# Substitutions in a minibinder against a Lewinellaceae nucleotidyl transferase domain protein

Target sequence: MNFDQRGLLIPPEKISFEQSQFAQIFVRDFPESSTRGSLFQAYQDYSGWFTQKITGSFVQWIGGSFTTAKRSPQDIDLVTLCAQEDLIKHDEILASETEKGNWKSRGVDAYVVGVRAYDAPDYPLYRSDFVYWIHQFSTTRRDRRGRKHARGFVEITFNGYSYE

Starting binder sequence: QNTIDAREFFPRFKELILDDDDDDEEEEEFEELDFTFDDSIAEEFLKRLKRHKEVLSKRQLKEFFKEFIEHMKRFYEKKKKQQ

Co-folded model of the target and the binder:
Amino acid sequence: MNFDQRGLLIPPEKISFEQSQFAQIFVRDFPESSTRGSLFQAYQDYSGWFTQKITGSFVQWIGGSFTTAKRSPQDIDLVTLCAQEDLIKHDEILASETEKGNWKSRGVDAYVVGVRAYDAPDYPLYRSDFVYWIHQFSTTRRDRRGRKHARGFVEITFNGYSYE
Amino acid sequence: QNTIDAREFFPRFKELILDDDDDDEEEEEFEELDFTFDDSIAEEFLKRLKRHKEVLSKRQLKEFFKEFIEHMKRFYEKKKKQQ
């Protein structure tokens, strides 16, 4: 059983998945979904694009309603973590509003986090981003009663990348 | 290029992030810092703290700031010794 009574992923923590497990649990196990198939394709296209244009070595965190039991989520929310130098090297592509708009129009709500070495002067920027996104993905939005709930979210590793 | 004096960063954090006039005994400990660092890192850090304001208490924001300053202090003290 992957979901609690609220449809939230369990255990309520970051969970490492292989690509095949991710596809099985969140796409193929929802045959009645009107959105999950196309969202997953857009996600795969985004990941291929990131590999081609930025780096093949990264980790993704995937949260939001796509990683819940919701039948037909409207988007897929993800953060890609990779070496800061790769983000700097490809800043023009990453800053492109046209490119971001194209992905968003397909339901891909993507953000990036630059991993810095512990002894770099800008390491605290990475730790701040890390803490922020862990928090954003490990709790729900407030419900009608103003409550937030703990939830799990998905981690996918590409090419063995480790952010530690 | 553009640098900031570490002694001036706590008042900037207080004004922009905490948005209050509370005097803190901690303010005095930051006046003894003797290094400068890249203003762009300071700007990026404050941007991130603004994002945290809706989730973290003022005490937690101050702890985040202290951890940042401790890291910068260690980095720039090493750099001074290498000269």

The target is a polymerase nucleotidyl transferase domain-containing protein from Lewinellaceae, possibly a single domain of it. The site comprises a loop, Arg116 to Asp122, and the helix that follows, Tyr123 to Gln136. Helices 3 and 4 of the 83-residue binder lie against it. Below, residues numbered above 100 belong to the target, and all others to the binder. Every structure and outcome here is predicted, and none is measured.

## Helix 3 and the target helix

Consider isoleucine 41 to lysine with arginine 48 to leucine. Does the pair raise, lower, or preserve binding?

Prediction: Lowers it greatly. In the starting design, Ile41 rests against target Pro121, Asp122 and Leu125. Arg48 forms a salt bridge with Asp129 and a hydrogen bond to the Leu125 backbone, although it lies near the like-charged Arg116. The mutant cannot be placed reliably on the target. Adding charge to a largely nonpolar contact and removing the salt bridge could both contribute.

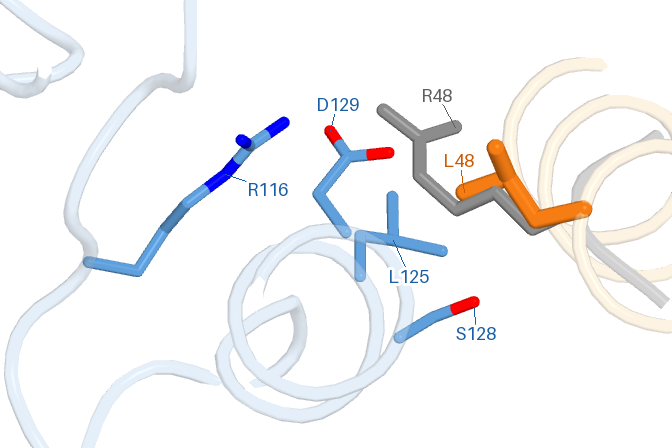
Arginine 48 to leucine beside target Arg116, Leu125, Ser128 and Asp129, with the old side chain gray, the new one orange and target residues blue. These views use one predicted model apiece and draw its polar contacts as dashes; the text follows the consensus of the predictions, so the two can differ.

Does arginine 48 to glutamine, with arginine 51 to aspartate, undermine what the starting design does well?

Prediction: Yes, it undermines it. Both arginines form salt bridges with target Asp129. Gln48 still hydrogen-bonds there, but without the charge, and Asp51 only grazes Tyr132, against which Arg51 rested. Neutral hydrogen bonds may not make up for losing the positive charges and placing another acid near Asp129.

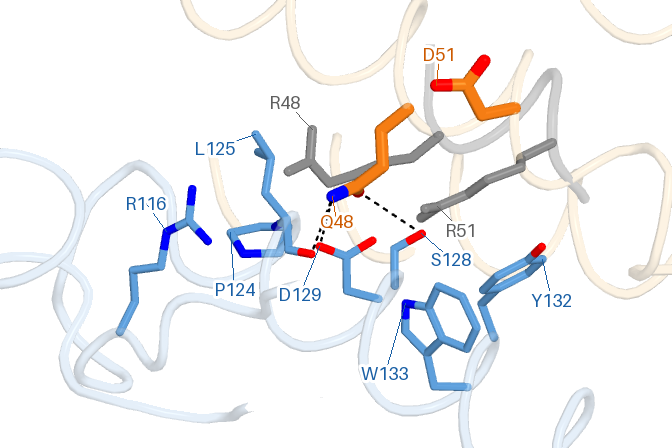
Arginine 48 to glutamine and arginine 51 to aspartate, near target Leu125, Ser128, Asp129 and Tyr132.

Is the mutant with phenylalanine 45 to methionine and arginine 48 to proline a stronger binder than the starting design, or a weaker one?

Prediction: A much weaker one. Both original residues contact target Leu125, and the mutant has no dependable modelled placement. Proline cannot make the salt bridge and may distort helix 3, though its effect cannot be separated from that of methionine.

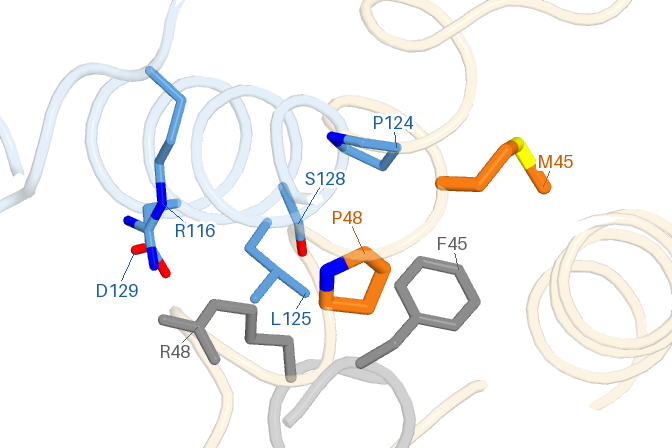
Arginine 48 to proline and phenylalanine 45 to methionine, overlaid on the earlier design's pose, near target Pro124, Leu125 and Asp129.

Would glutamate 44 to glutamine, with histidine 52 to tyrosine, help or hurt the interaction?

Prediction: Help, and both substitutions are carried forward. Gln44 lies against target Leu125 as glutamate did. His52 hydrogen-bonded to Ser128 and touched Tyr132, whereas the larger Tyr52 spreads over Ser128, Asp129 and Tyr132 and hydrogen-bonds to Asp129. Arg51 gives up its salt bridge, while Arg48 keeps its own but loses its backbone hydrogen bond and Ser128 contact. Tyrosine's broader fit is a plausible cause, although neither substitution is tested alone.

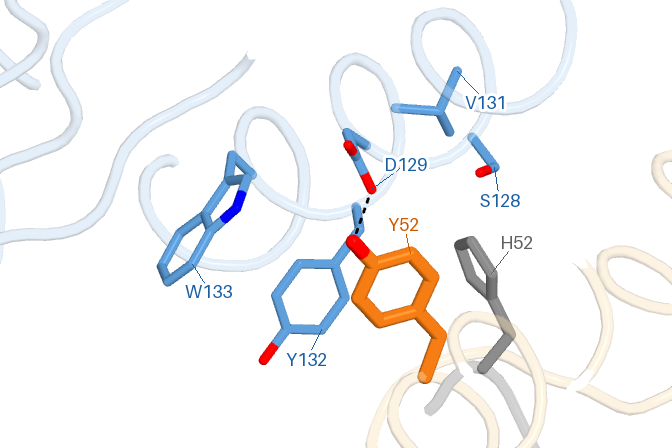
Histidine 52 to tyrosine, near target Ser128, Asp129 and Tyr132.

## Around the edges of the site

Consider isoleucine 41 to valine with arginine 74 to glutamine. Does the pair raise, lower, or preserve binding?

Prediction: Lowers it sharply relative to the best design so far. The shorter Val41 leaves target Pro121, keeps Asp122 and meets Leu125. On helix 4, Gln74 loses arginine's faint contact with Tyr118. The binder shifts, and although Arg51 regains its salt bridge, His71 loses its hydrogen bond to the Ala120 backbone. This suggests a looser hold on the target loop.

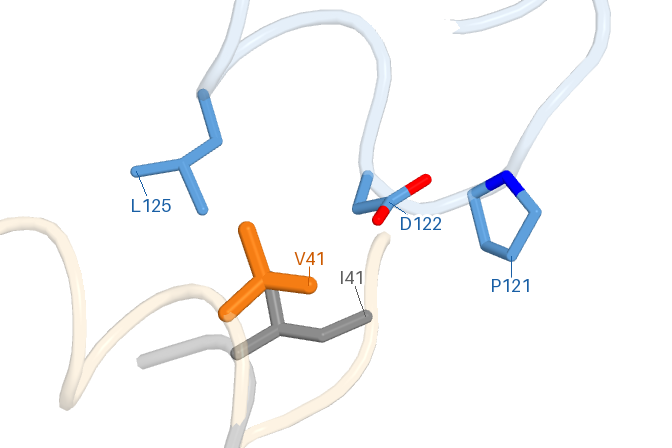
Isoleucine 41 to valine, near target Pro121, Asp122 and Leu125.

Does methionine 72 to valine undermine what the best design so far does well?

Prediction: Yes, it undermines it. Either side chain only brushes target Pro121, and His71 even gains contact with Tyr118, so the contacts do not explain the loss. Valine branches close to the backbone and may suit this part of helix 4 less well.

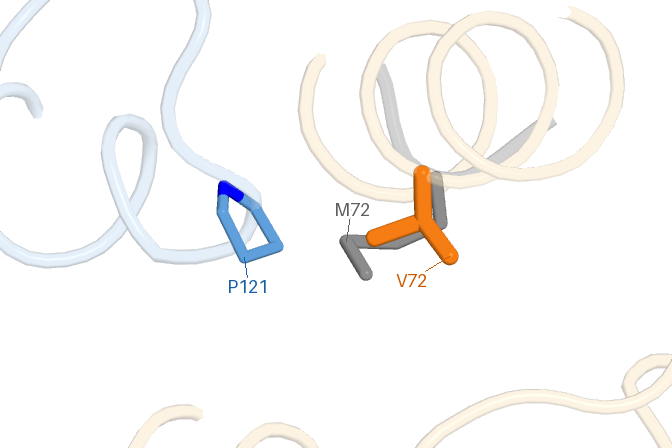
Methionine 72 to valine, near target Pro121.

Which better describes the glutamine 60 to histidine mutant: a stronger binder than the best design so far, or a weaker one?

Prediction: Neither; it binds about equally, and glutamine stays. Gln60, on helix 4, only skims target His135, and histidine makes no lasting contact. Binder Leu56 picks up Tyr132 without evident benefit.

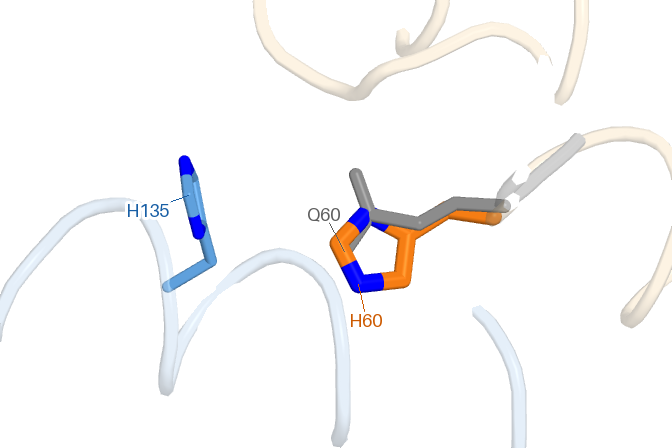
Glutamine 60 to histidine, near target His135.

## Helix 3 beside Asp129 and Tyr132

Would arginine 48 to glycine, with valine 55 to isoleucine, help or hurt the interaction?

Prediction: Hurt, severely. Arg48 supplies the salt bridge to target Asp129, and Val55 sits against Tyr132 and His135. No trustworthy bound arrangement emerges for the mutant. Glycine removes the charged side chain and tends to loosen helices, making it the likelier cause, but the bulkier isoleucine may also matter.

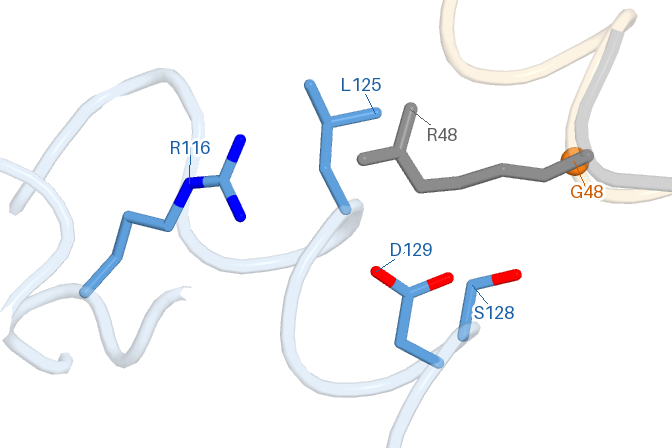
Arginine 48 to glycine, near target Arg116, Leu125, Ser128 and Asp129.

## Helix 4 and the target's prolines

Consider arginine 74 to proline. Does it raise, lower, or preserve binding?

Prediction: Lowers it. The glancing contact with target Tyr118 disappears, while binder Phe75 gains contact with Asp119 and Ala120. Proline lacks the backbone NH used in helical hydrogen bonds, so strain in helix 4 may matter more than the lost contact.

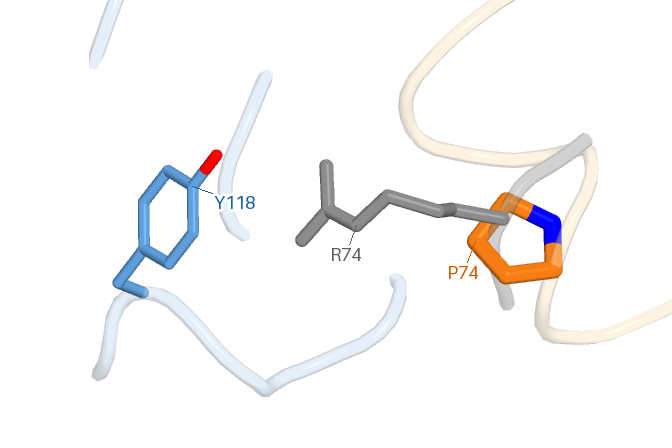
Arginine 74 to proline, near target Tyr118.

Does methionine 72 to phenylalanine, with arginine 74 to leucine, undermine the best design so far?

Prediction: Yes, badly. Leu74 loses touch with target Tyr118, yet Phe72 settles against Pro121, His71 reaches Tyr118, and Glu67 forms a salt bridge with Arg127. The contacts do not account for the decline, a reminder that added contacts need not improve a design.

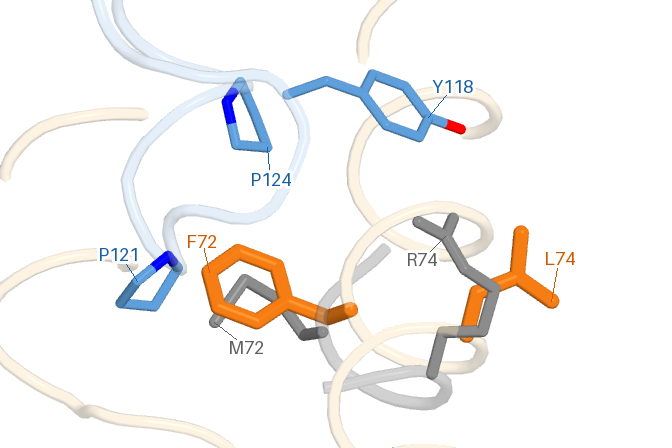
Methionine 72 to phenylalanine and arginine 74 to leucine, near target Tyr118, Pro121 and Pro124.

Is the mutant with isoleucine 41 to threonine and phenylalanine 75 to tryptophan a stronger binder than the best design so far, or a weaker one?

Prediction: A far weaker one. Thr41 trades target Pro121 and Asp122 for Leu125, while Trp75 stays against Pro121. Tyr52 no longer lies snugly against Asp129, though Arg51 pairs with it again. A smaller, polar residue at 41 and a larger ring at 75 may together fit poorly around Pro121.

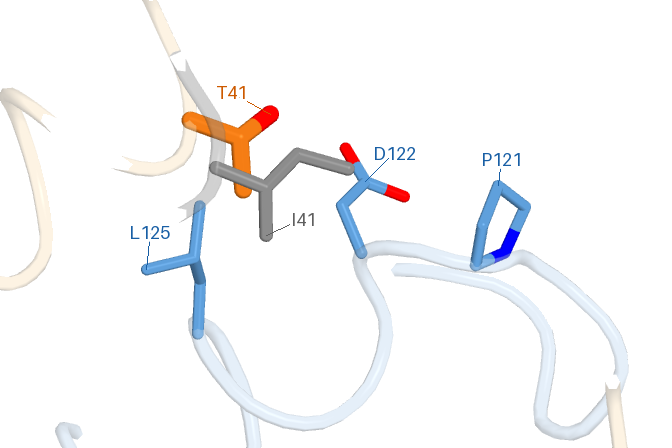
Isoleucine 41 to threonine, near target Pro121, Asp122 and Leu125.

Would leucine 56 to methionine, with phenylalanine 68 to tyrosine, help or hurt the interaction?

Prediction: Hurt, by a wide margin. Residue 56, in the loop between helices 3 and 4, moves from target His135 to Val131. Tyr68 keeps phenylalanine's contact with Pro124 but brings a hydroxyl to a nonpolar pairing. Tyr52 loses Asp129 and Tyr132, which Arg51 now contacts, so part of the cost may be indirect.

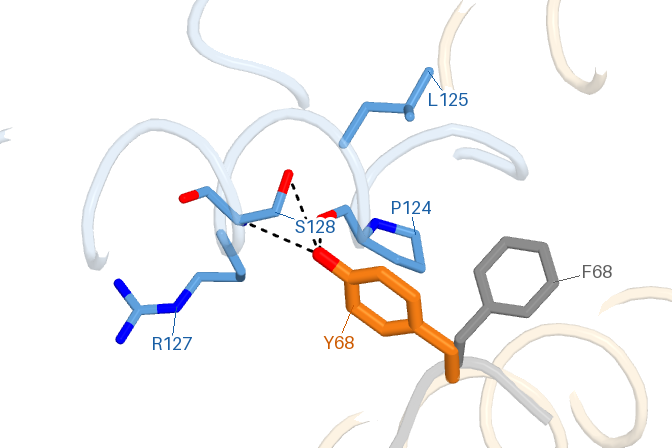
Phenylalanine 68 to tyrosine, near target Pro124, Leu125, Arg127 and Ser128.

Consider leucine 56 to glycine with histidine 71 to phenylalanine. Does the pair raise, lower, or preserve binding?

Prediction: Lowers it greatly. Gly56 has no side chain to reach target His135. Phe71 still lies against Tyr123 and Pro124, but leaves Pro121 and cannot make histidine's hydrogen bond to the Ala120 backbone. Tyr52 also loses Asp129. New hydrogen bonds from Arg48 and the Val55 backbone apparently do not compensate.

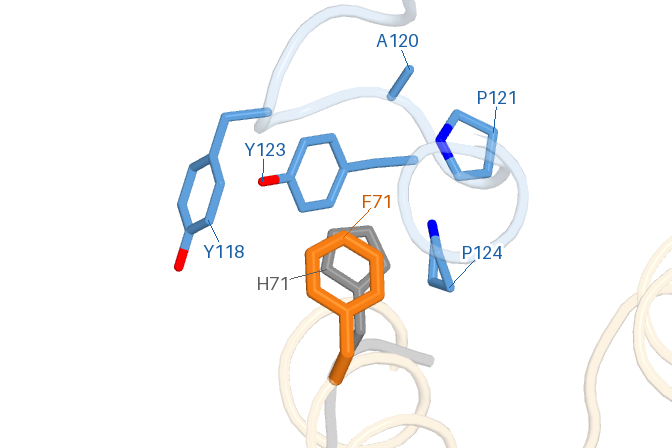
Histidine 71 to phenylalanine, near target Ala120, Pro121, Tyr123 and Pro124.

Does phenylalanine 75 to valine undermine what the best design so far does well?

Prediction: No, it builds on it, and valine is carried forward. Both side chains rest against target Pro121, so the contacts alone do not explain the gain. A compact nonpolar group may fit this loop more comfortably than an aromatic ring, which would also be consistent with the tryptophan-containing mutant.

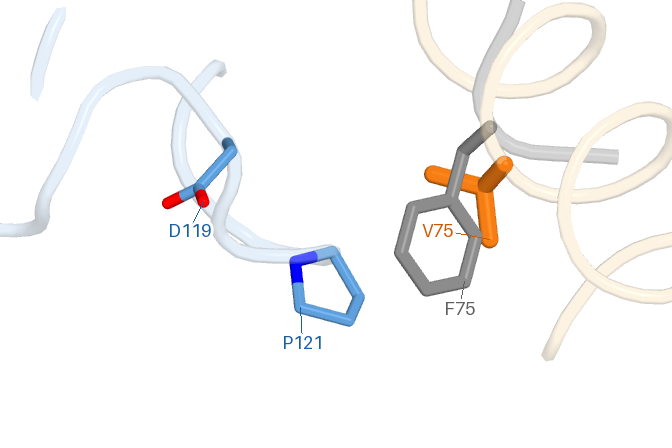
Phenylalanine 75 to valine, near target Asp119 and Pro121.

Is the mutant with phenylalanine 68 to tyrosine and histidine 71 to tyrosine a stronger binder than the best design so far, or a weaker one?

Prediction: A much weaker one. Phe68 and His71 both cover target Pro124, and His71 also meets Tyr123 and hydrogen-bonds to the Ala120 backbone. The mutant's placement is too uncertain to assign contacts. The longer tyrosines may crowd this patch, but their separate effects are unknown.

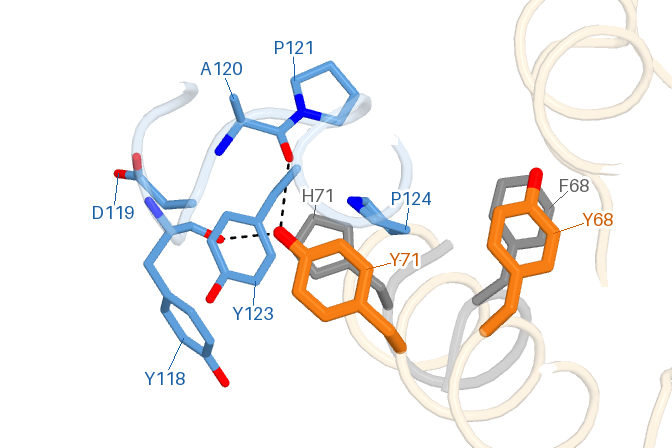
Histidine 71 to tyrosine and phenylalanine 68 to tyrosine, near target Ala120, Pro121, Tyr123 and Pro124.

## Beside the contact surface

Would glutamate 43 to glutamine, with serine 57 to glycine, help or hurt the interaction?

Prediction: Help, and both substitutions are kept. Neither position, 43 on helix 3 or 57 in the connecting loop, touches the target consistently before or after. Nearby, however, Leu56 gains contact with target Tyr132, and Gln60 with Val131. Glycine may let the loop settle closer, and glutamine removes a negative charge from an acid-rich binder, but neither effect is isolated.

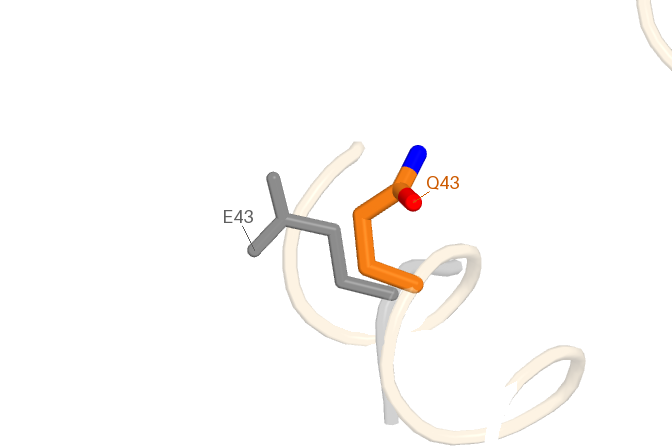
Glutamate 43 to glutamine, with no target residue close enough to be drawn.

## The whole interface

The best design overall has this sequence: QNTIDAREFFPRFKELILDDDDDDEEEEEFEELDFTFDDSIAQQFLKRLKRYKEVLGKRQLKEFFKEFIEHMKRVYEKKKKQQ

It combines glutamate 43 to glutamine, glutamate 44 to glutamine, histidine 52 to tyrosine, serine 57 to glycine and phenylalanine 75 to valine. It is predicted to bind far better than the starting design, and its interface is modelled with confidence.

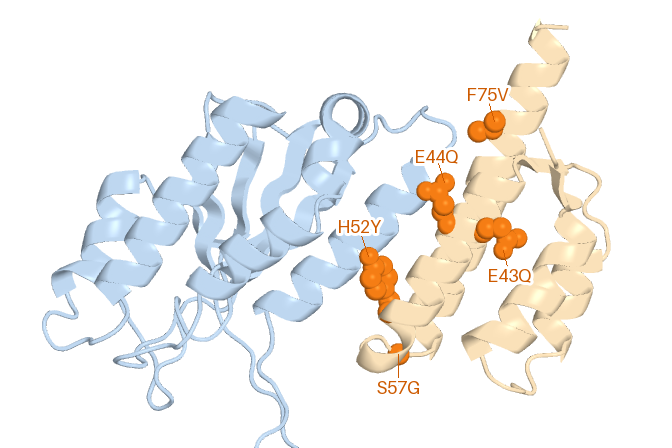
The final complex, with the target pale blue, the binder pale orange and side chains that differ from the start as orange spheres.

What does this target want from a binder?

Along the target helix, the predictions favor a positive Arg48 and an aromatic, hydrogen-bonding Tyr52 converging on Asp129. Nonpolar side chains surround them: Phe45 against Leu125, Phe64 against Ser128 and Val131, and Val55 and Leu56 against Tyr132 and His135. Glu67 adds a salt bridge to Arg127.

Toward the target loop, they favor aliphatic Ile41 and compact Val75 around Pro121, Phe68 against Pro124, and His71, whose ring both contacts the helix and hydrogen-bonds to the Ala120 backbone. Met72 and Arg74, which finally contact Pro124 and Tyr118 respectively, are also worth keeping.

The predictions disfavor proline in either contact helix and valine at 72. Every mutant that replaces Ile41, Arg48, Leu56, Phe68 or His71 also fares worse, although each carries a second substitution, so the case for keeping any one of them is less direct.